# Side chains at the interface of a minibinder and an HNH endonuclease

The binder covers a patch of the target, an HNH endonuclease, made of a helical stretch near the N terminus, nearby loops and a strand. Aromatic and aliphatic side chains lie there among positively charged lysines and arginines. The binder has 64 residues, arranged as two helices and a tail.

Target sequence: MAKKFLKDRWIKDAISRRYIIPREDGTILRCTRADPVTGFPLSEDYREIVVQVHKKSGRVYFNMTYRGFTKSLLVNRVIALAFLPNPFNLPQVNHIDGNKENNALRNPDGTMQLEWSSGSDNEKHAHRTGLKSGRGSSNANAKLAPHQVLEIRSSIDPVDVLMRRYGVSRSTLNNILKRKTWTHI

Starting binder: SLTEEEQVRILETFFRSLDILNALKKKAEREGDKETAEILKNMMKELKKAFKKFLKAEDWFDDD

Predicted starting complex, target first:
Amino acid sequence: MAKKFLKDRWIKDAISRRYIIPREDGTILRCTRADPVTGFPLSEDYREIVVQVHKKSGRVYFNMTYRGFTKSLLVNRVIALAFLPNPFNLPQVNHIDGNKENNALRNPDGTMQLEWSSGSDNEKHAHRTGLKSGRGSSNANAKLAPHQVLEIRSSIDPVDVLMRRYGVSRSTLNNILKRKTWTHI
Amino acid sequence: SLTEEEQVRILETFFRSLDILNALKKKAEREGDKETAEILKNMMKELKKAFKKFLKAEDWFDDD
Repeated sequence: MAKKFLKDRWIKDAISRRYIIPREDGTILRCTRADPVTGFPLSEDYREIVVQVHKKSGRVYFNMTYRGFTKSLLVNRVIALAFLPNPFNLPQVNHIDGNKENNALRNPDGTMQLEWSSGSDNEKHAHRTGLKSGRGSSNANAKLAPHQVLEIRSSIDPVDVLMRRYGVSRSTLNNILKRKTWTHI
Repeated sequence: SLTEEEQVRILETFFRSLDILNALKKKAEREGDKETAEILKNMMKELKKAFKKFLKAEDWFDDD
């Protein structure tokens, strides 16, 4: 667990220096020339990183050399690190629809595809089951997945924290907690 | 042992040290001081080598 957050910090450094530019569509751009010591780009030319599919796991990955380290990186984790806050330091990134090759941040209908998760197989299964039902309230700037609704209902965190974490209004959150919405789960 | 926050600060300090040494090397190169530039280049090389060895011994990086 501690090992992954050091690799995460290294990835975030690469993003912050624009050595790589993750995109919401799941693609990742890399600068064509960079200072090997500092990682800062030496040109404004970028290319899309060529990714590979890991034969056993089905996960999409690529190799990155940055500031003297070379590591294999999962695309879903790089996209999540770029776009999704992780205030509870959850260890894994889950594909909400179960498609490990879809590393776009959001689905075409605006719902989330990627999420930070505890790595529990139960969370993966609960997500797949609830996603296909499509039973949930859609609101203005955010859509919740079924597993997020379950997380909200089981959380001891204050409502204000949950509002910020899930990007929903107090009214939306209260409706979930009172089971006025999402009544099937 | 070190906390997650302390480990992150160590990594950040190593990267900042490389940034500073590199800036000094570039300055020496602009001024034509090739001897100083070579010393700084070697210092960065040895620092990186030692830090990689330390990280492996501490098993801090995920090598998946």

Each round makes one or two mutations in the template, meaning the best binder so far, and compares the variant with it. All structures and binding effects described here come from computation, and none has been measured.

## The binder's first helix and tail

Round 1. If the Phe15Gln and Asp62Trp variant were built, would it beat the template at binding the target?

Result: Probably not; it is predicted to fall far short. In the template, Phe15 of the first helix rests against the target's Trp10, Arg67 and Phe69, while Asp62 in the tail touches the target's Lys3. The variant cannot be placed reliably on the target. Losing the aromatic ring is a plausible cause, but the two mutations cannot be judged separately.

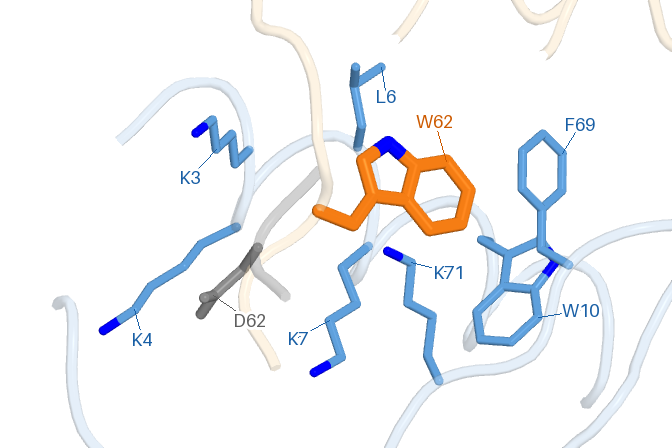
Asp62Trp, with the old side chain in gray, the new one in orange and target residues, including Lys3, Lys7 and Trp10, in blue. Throughout, dashed lines are the polar contacts of just the one model drawn; only those that persist from model to model count as bonds in the text.

Round 2. Are Val8Leu and Phe15Trp bad news for binding?

Result: Yes, predicted binding is weaker. The binder's Val8 sits in the first helix against the target's Phe5 and Arg9, two turns from the ring at position 15. Both replacements are larger and may crowd the interface, although no dependable bound structure emerges to show this.

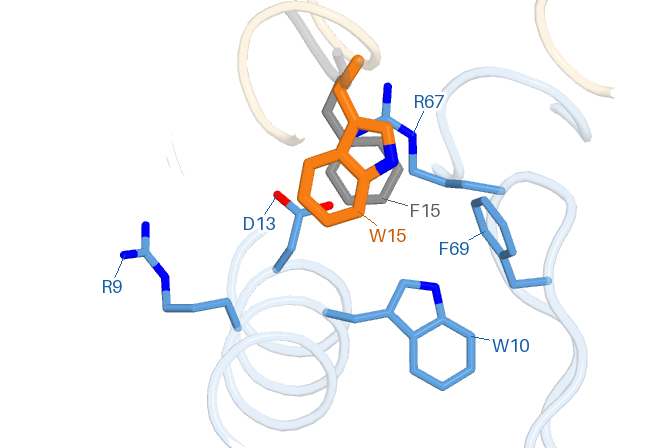
Phe15Trp beside the target's Arg9, Trp10, Asp13, Arg67 and Phe69.

Round 3. Is Asp59Leu expected to enhance or reduce affinity?

Result: It is expected to reduce it greatly, so the starting design remains the template. Asp59, at the base of the binder's tail, forms a salt bridge with the target's Lys3. Leucine cannot pair with that charge and may suit this loop poorly, but the variant's position on the target is too uncertain to establish a cause.

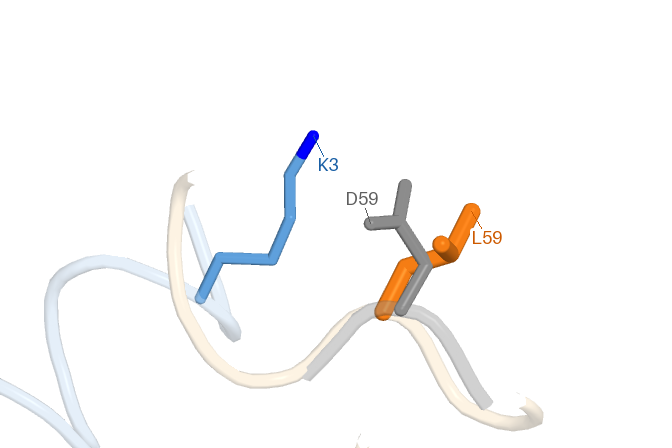
Asp59Leu with the target's Lys3.

## The binder's helices and tail across the target's loops and strand

Round 4. Is the Leu18Met variant worth pursuing for binding?

Result: Yes, it is predicted to bind far better, and it becomes the template. Leu18, in the binder's first helix, only grazes the target's Val37 and Arg67, whereas methionine settles against Val37. Its longer, flexible side chain probably reaches this hydrophobic spot more easily.

Other contacts shift too. The binder's Met44 joins in at the target's Val37, and its Lys48 meets the target's Gly68. Binder Phe15 trades the target's Phe69 for Asp13. In the tail, Phe61 leaves the target's Trp10 and Asp59 loses its salt bridge, which suggests that the missing bridge alone does not explain round 3.

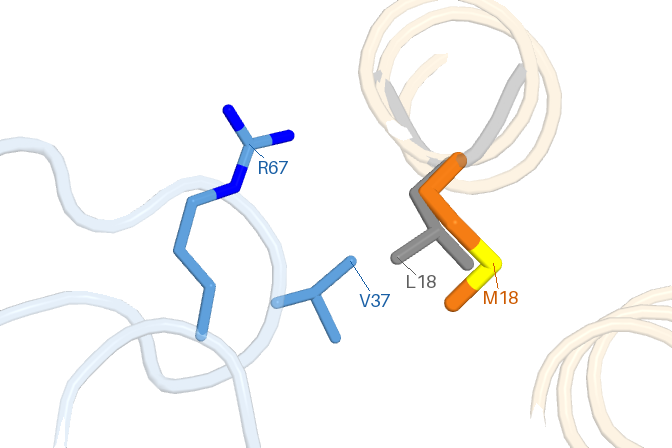
Leu18Met beside the target's Val37 and Arg67.

Round 5. Do Phe51Arg and Phe61Ala raise, lower or preserve binding?

Result: They roughly preserve predicted binding, and the template is kept. At position 51 in the second helix, arginine lies against the target's Phe69 as phenylalanine does, presumably using its hydrocarbon stem. The binder's Phe61 has no stable partner in this template, while alanine there touches the target's Ala2 and makes a backbone hydrogen bond to its Lys7. Neither of the replaced rings appears essential.

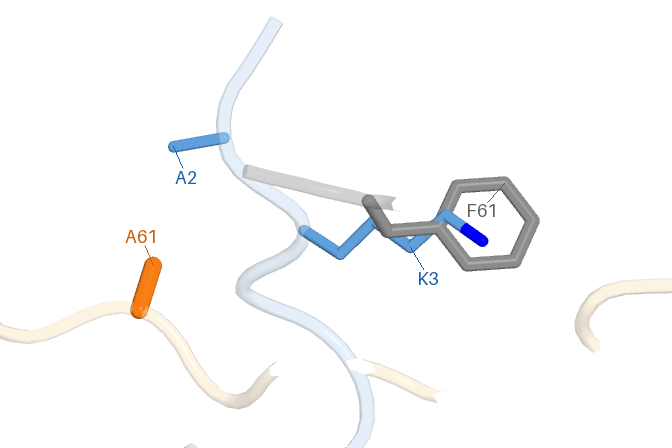
Phe61Ala near the target's Ala2 and Lys3, with the old binder laid onto the new pose.

Round 6. Would a binder built with Gln7Leu and Asp19Trp outdo the template?

Result: Probably not; its computed binding is much weaker. Both positions are in the first helix, where Gln7 touches the target's Leu6 and Asp19 forms salt bridges with the target's Arg17 and Arg67. The variant has no trustworthy modelled placement. Putting a bulky neutral ring where an acid serves two arginines is a likely cost, though Gln7Leu may contribute.

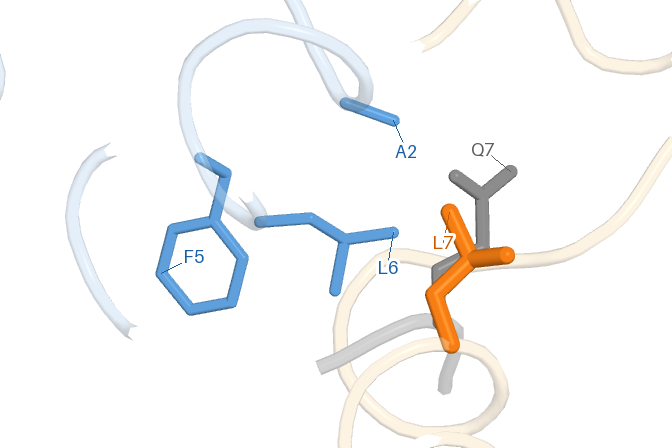
Gln7Leu with the target's Ala2, Phe5 and Leu6.

Round 7. May one ask whether Phe15Gln with Phe61Leu is bad news for binding?

Result: Yes, very bad news, according to the prediction. The binder's Gln15 keeps the backbone hydrogen bond and packing with the target's Arg67 and hydrogen-bonds to its Asp13, but no longer rests on its Trp10. In the tail, Leu61 merely brushes the target's Lys71. Since Phe61 has no steady contact to lose, the missing ring at position 15 is the likelier cause.

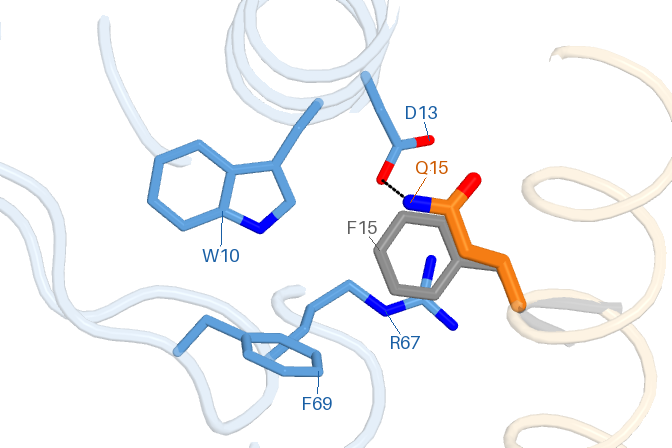
Phe15Gln among the target's Trp10, Asp13, Arg67 and Phe69.

Round 8. Should Phe51Glu with Phe61Lys be expected to enhance affinity or reduce it?

Result: The pair is expected to enhance it, and both mutations join Met18 in the template. The binder's Glu51 still lies against the target's Phe69, while Lys61 only skims the target's Lys7. Binder Lys48 shifts from the target's Gly68 to its Phe69 and hydrogen-bonds to the backbone of its Arg67. An acid at position 51 may suit this positively charged surface, but neither mutation can be credited alone.

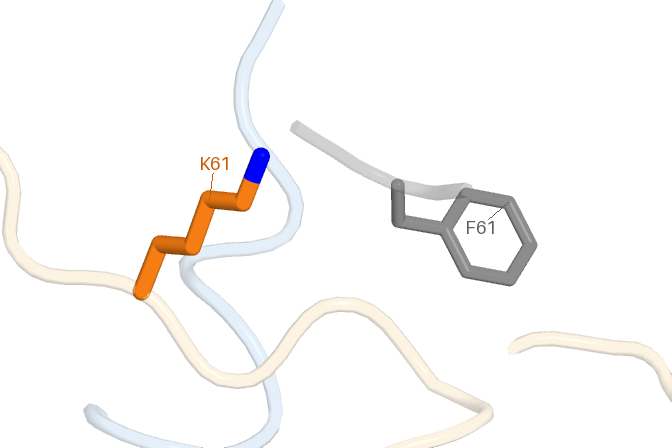
Phe61Lys, with the old binder laid onto the new pose and no target residue close enough to draw.

## Around the target's helical stretch

Round 9. Is a variant with Phe15Trp and Glu51Gln worth pursuing?

Result: No, it is modelled to bind less well. Tryptophan keeps the packing with the target's Trp10, Asp13 and Arg67 and adds its Arg9, but the backbone hydrogen bond to Arg67 disappears. The binder's Leu11 also loses touch with that Arg9, so the larger ring may be displacing a neighbor. Binder Gln51 still meets the target's Phe69, though the lost charge could matter too.

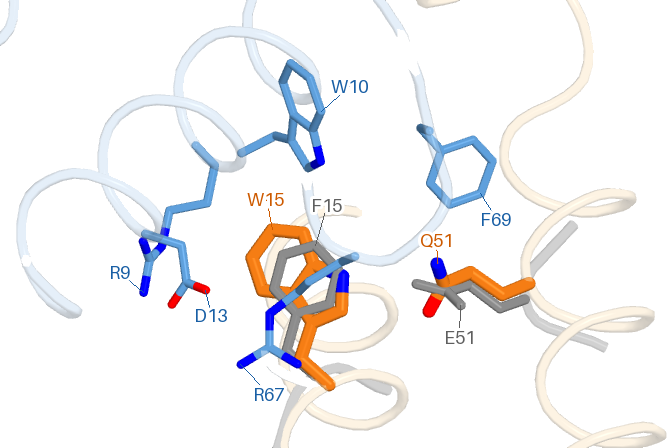
Phe15Trp and Glu51Gln with the target's Arg9, Trp10, Asp13, Arg67 and Phe69.

Round 10. Does Glu12Trp raise, lower or preserve binding?

Result: It lowers predicted binding. Glu12, in the binder's first helix, lies along the target's Arg9 and forms a salt bridge with it. Tryptophan can stack on arginine in principle, but here it hardly makes contact. With no other mutation present, the lost charge pair and packing are the natural explanation.

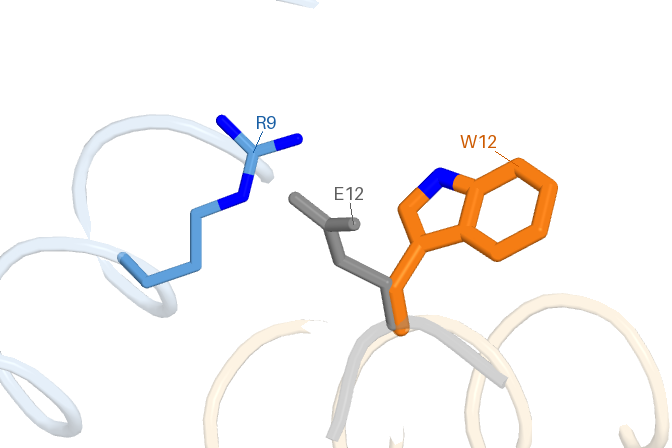
Glu12Trp beside the target's Arg9.

Round 11. Assuming the Phe15Tyr and Leu55Ile variant were made, would it bind better than the template?

Result: Probably not; it is computed to fall short. Tyrosine adds only a hydroxyl, yet it loses both the packing on the target's Trp10 and the backbone hydrogen bond to its Arg67. In the second helix, Ile55 keeps leucine's contact with the target's Phe69, but the binder's Lys48 and Glu51 lose theirs. Either mutation could be responsible.

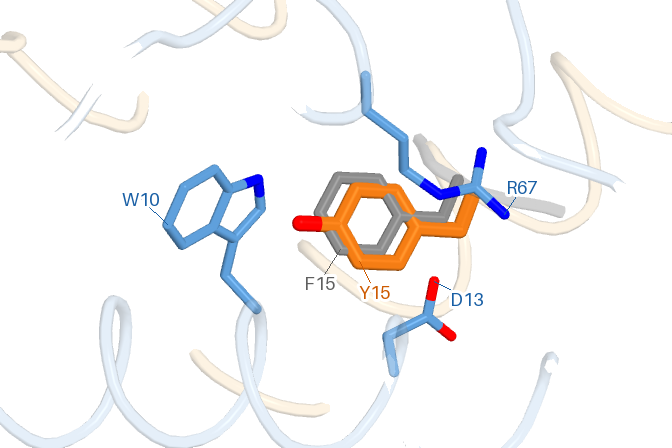
Phe15Tyr with the target's Trp10, Asp13 and Arg67.

Round 12. Would Phe15Ala and Lys26Arg be bad news for the binder?

Result: Yes, predicted binding drops sharply. At position 26 in the first helix, arginine keeps lysine's salt bridge to the target's Asp35. Alanine at position 15 misses the target's Trp10 and scarcely reaches its Asp13 and Arg67, and the binder's Asp19 loses its salt bridge to that arginine. These losses point to the missing ring, though they do not isolate it.

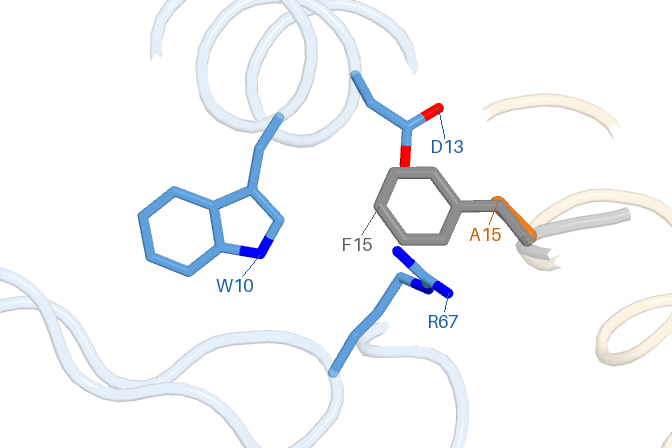
Phe15Ala with the target's Trp10, Asp13 and Arg67.

Round 13. Is Glu4Leu likely to be affinity-enhancing or affinity-reducing?

Result: It is expected to be reducing. Glu4, near the start of the binder's first helix, leans on the target's Phe5. Leucine keeps that contact and adds the target's Ala2, while the binder's Gln7 slips off Phe5. The contacts do not clearly explain the decline; removing an acid near a basic surface may play a part.

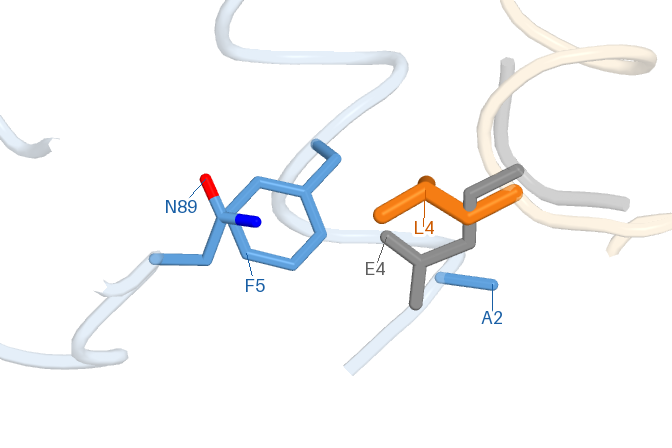
Glu4Leu near the target's Ala2, Phe5 and Asn89.

## The target's Asp35 loop and the binder's tail

Round 14. Is Asn22Ser worth pursuing?

Result: Not for binding, which is predicted to stay about the same, so the round 8 template stands. Asn22, in the binder's first helix, hydrogen-bonds to the target's Asp35 and sits against its Val37 and Thr38. The shorter serine has only faint contact with this loop. Either those interactions add little, or new contacts from the tail to the target's Ser72 and Leu74 compensate.

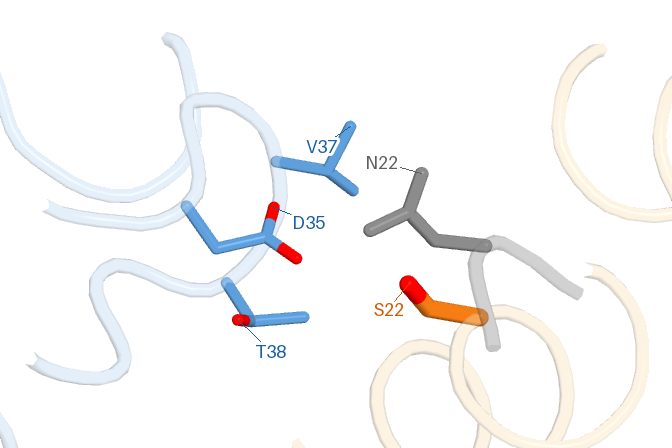
Asn22Ser beside the target's Asp35, Val37 and Thr38.

Round 15. Do Asp59Gly and Lys61Phe raise, lower or preserve binding?

Result: They raise predicted binding, and both enter the template. In the tail, Lys61 hardly reaches the target's Lys7, whereas the restored phenylalanine rests on the target's Phe69. Position 59 trades a glancing contact with the target's Lys3 for one with its Ala2, and the binder's Gln7 gains a hydrogen bond to that Lys3. Glycine, unlike leucine in round 3, may give the tail the flexibility to seat the ring, but the two effects are not separated.

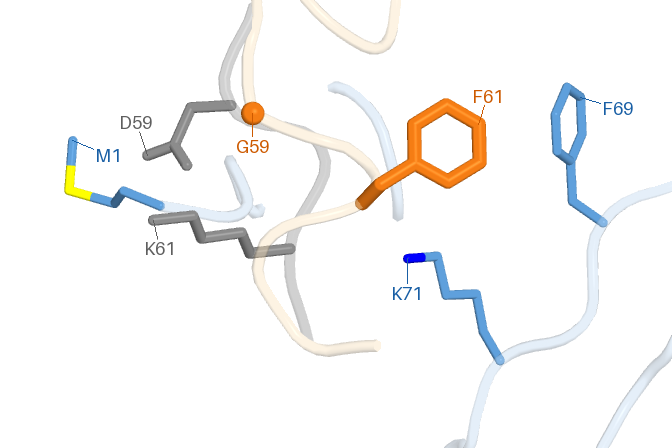
Lys61Phe and Asp59Gly with the target's Met1, Phe69 and Lys71, the old binder laid onto the new pose.

## The whole interface

The best design is the round 15 variant, which differs from the start by Leu18Met, Phe51Glu and Asp59Gly. It is predicted to bind far better than the starting binder, and its interface is modelled with confidence.

Final binder: SLTEEEQVRILETFFRSMDILNALKKKAEREGDKETAEILKNMMKELKKAEKKFLKAEGWFDDD

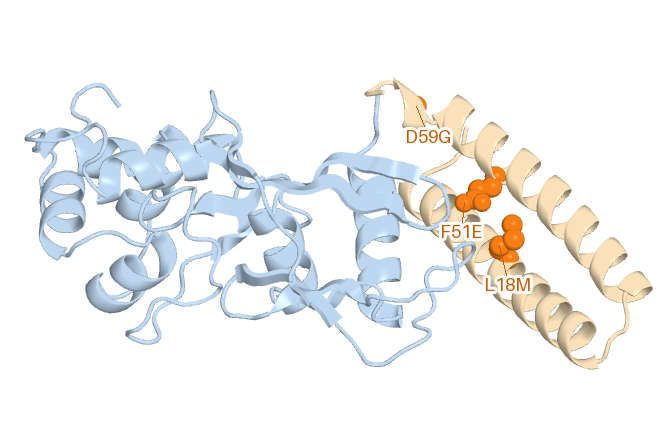
The final complex, with the target in pale blue, the binder in pale orange and side chains that differ from the start as orange spheres.

What does this target want from a binder?

The predictions favor a first helix that combines well-fitted hydrophobic side chains with acids facing the target's arginines. Methionine at position 18, against the target's Val37, gives the clearest single gain. Phenylalanine appears best at 15, against the target's Trp10, Asp13 and Arg67: every variant replacing it fares worse, although each carries a second mutation. Binder Glu12 pairs with the target's Arg9, and binder Asp19 with the target's Arg17 and Arg67.

Around the target's Phe69, the favored binder has Lys48, Glu51, Leu55 and Phe61, with glycine at 59. Position 51 needs no aromatic ring, and position 22 tolerates serine. The predictions argue against shrinking, enlarging or adding polarity to the side chain at 15, and against replacing the acids at 4, 12, 59 and probably 19 with bulky hydrophobic residues.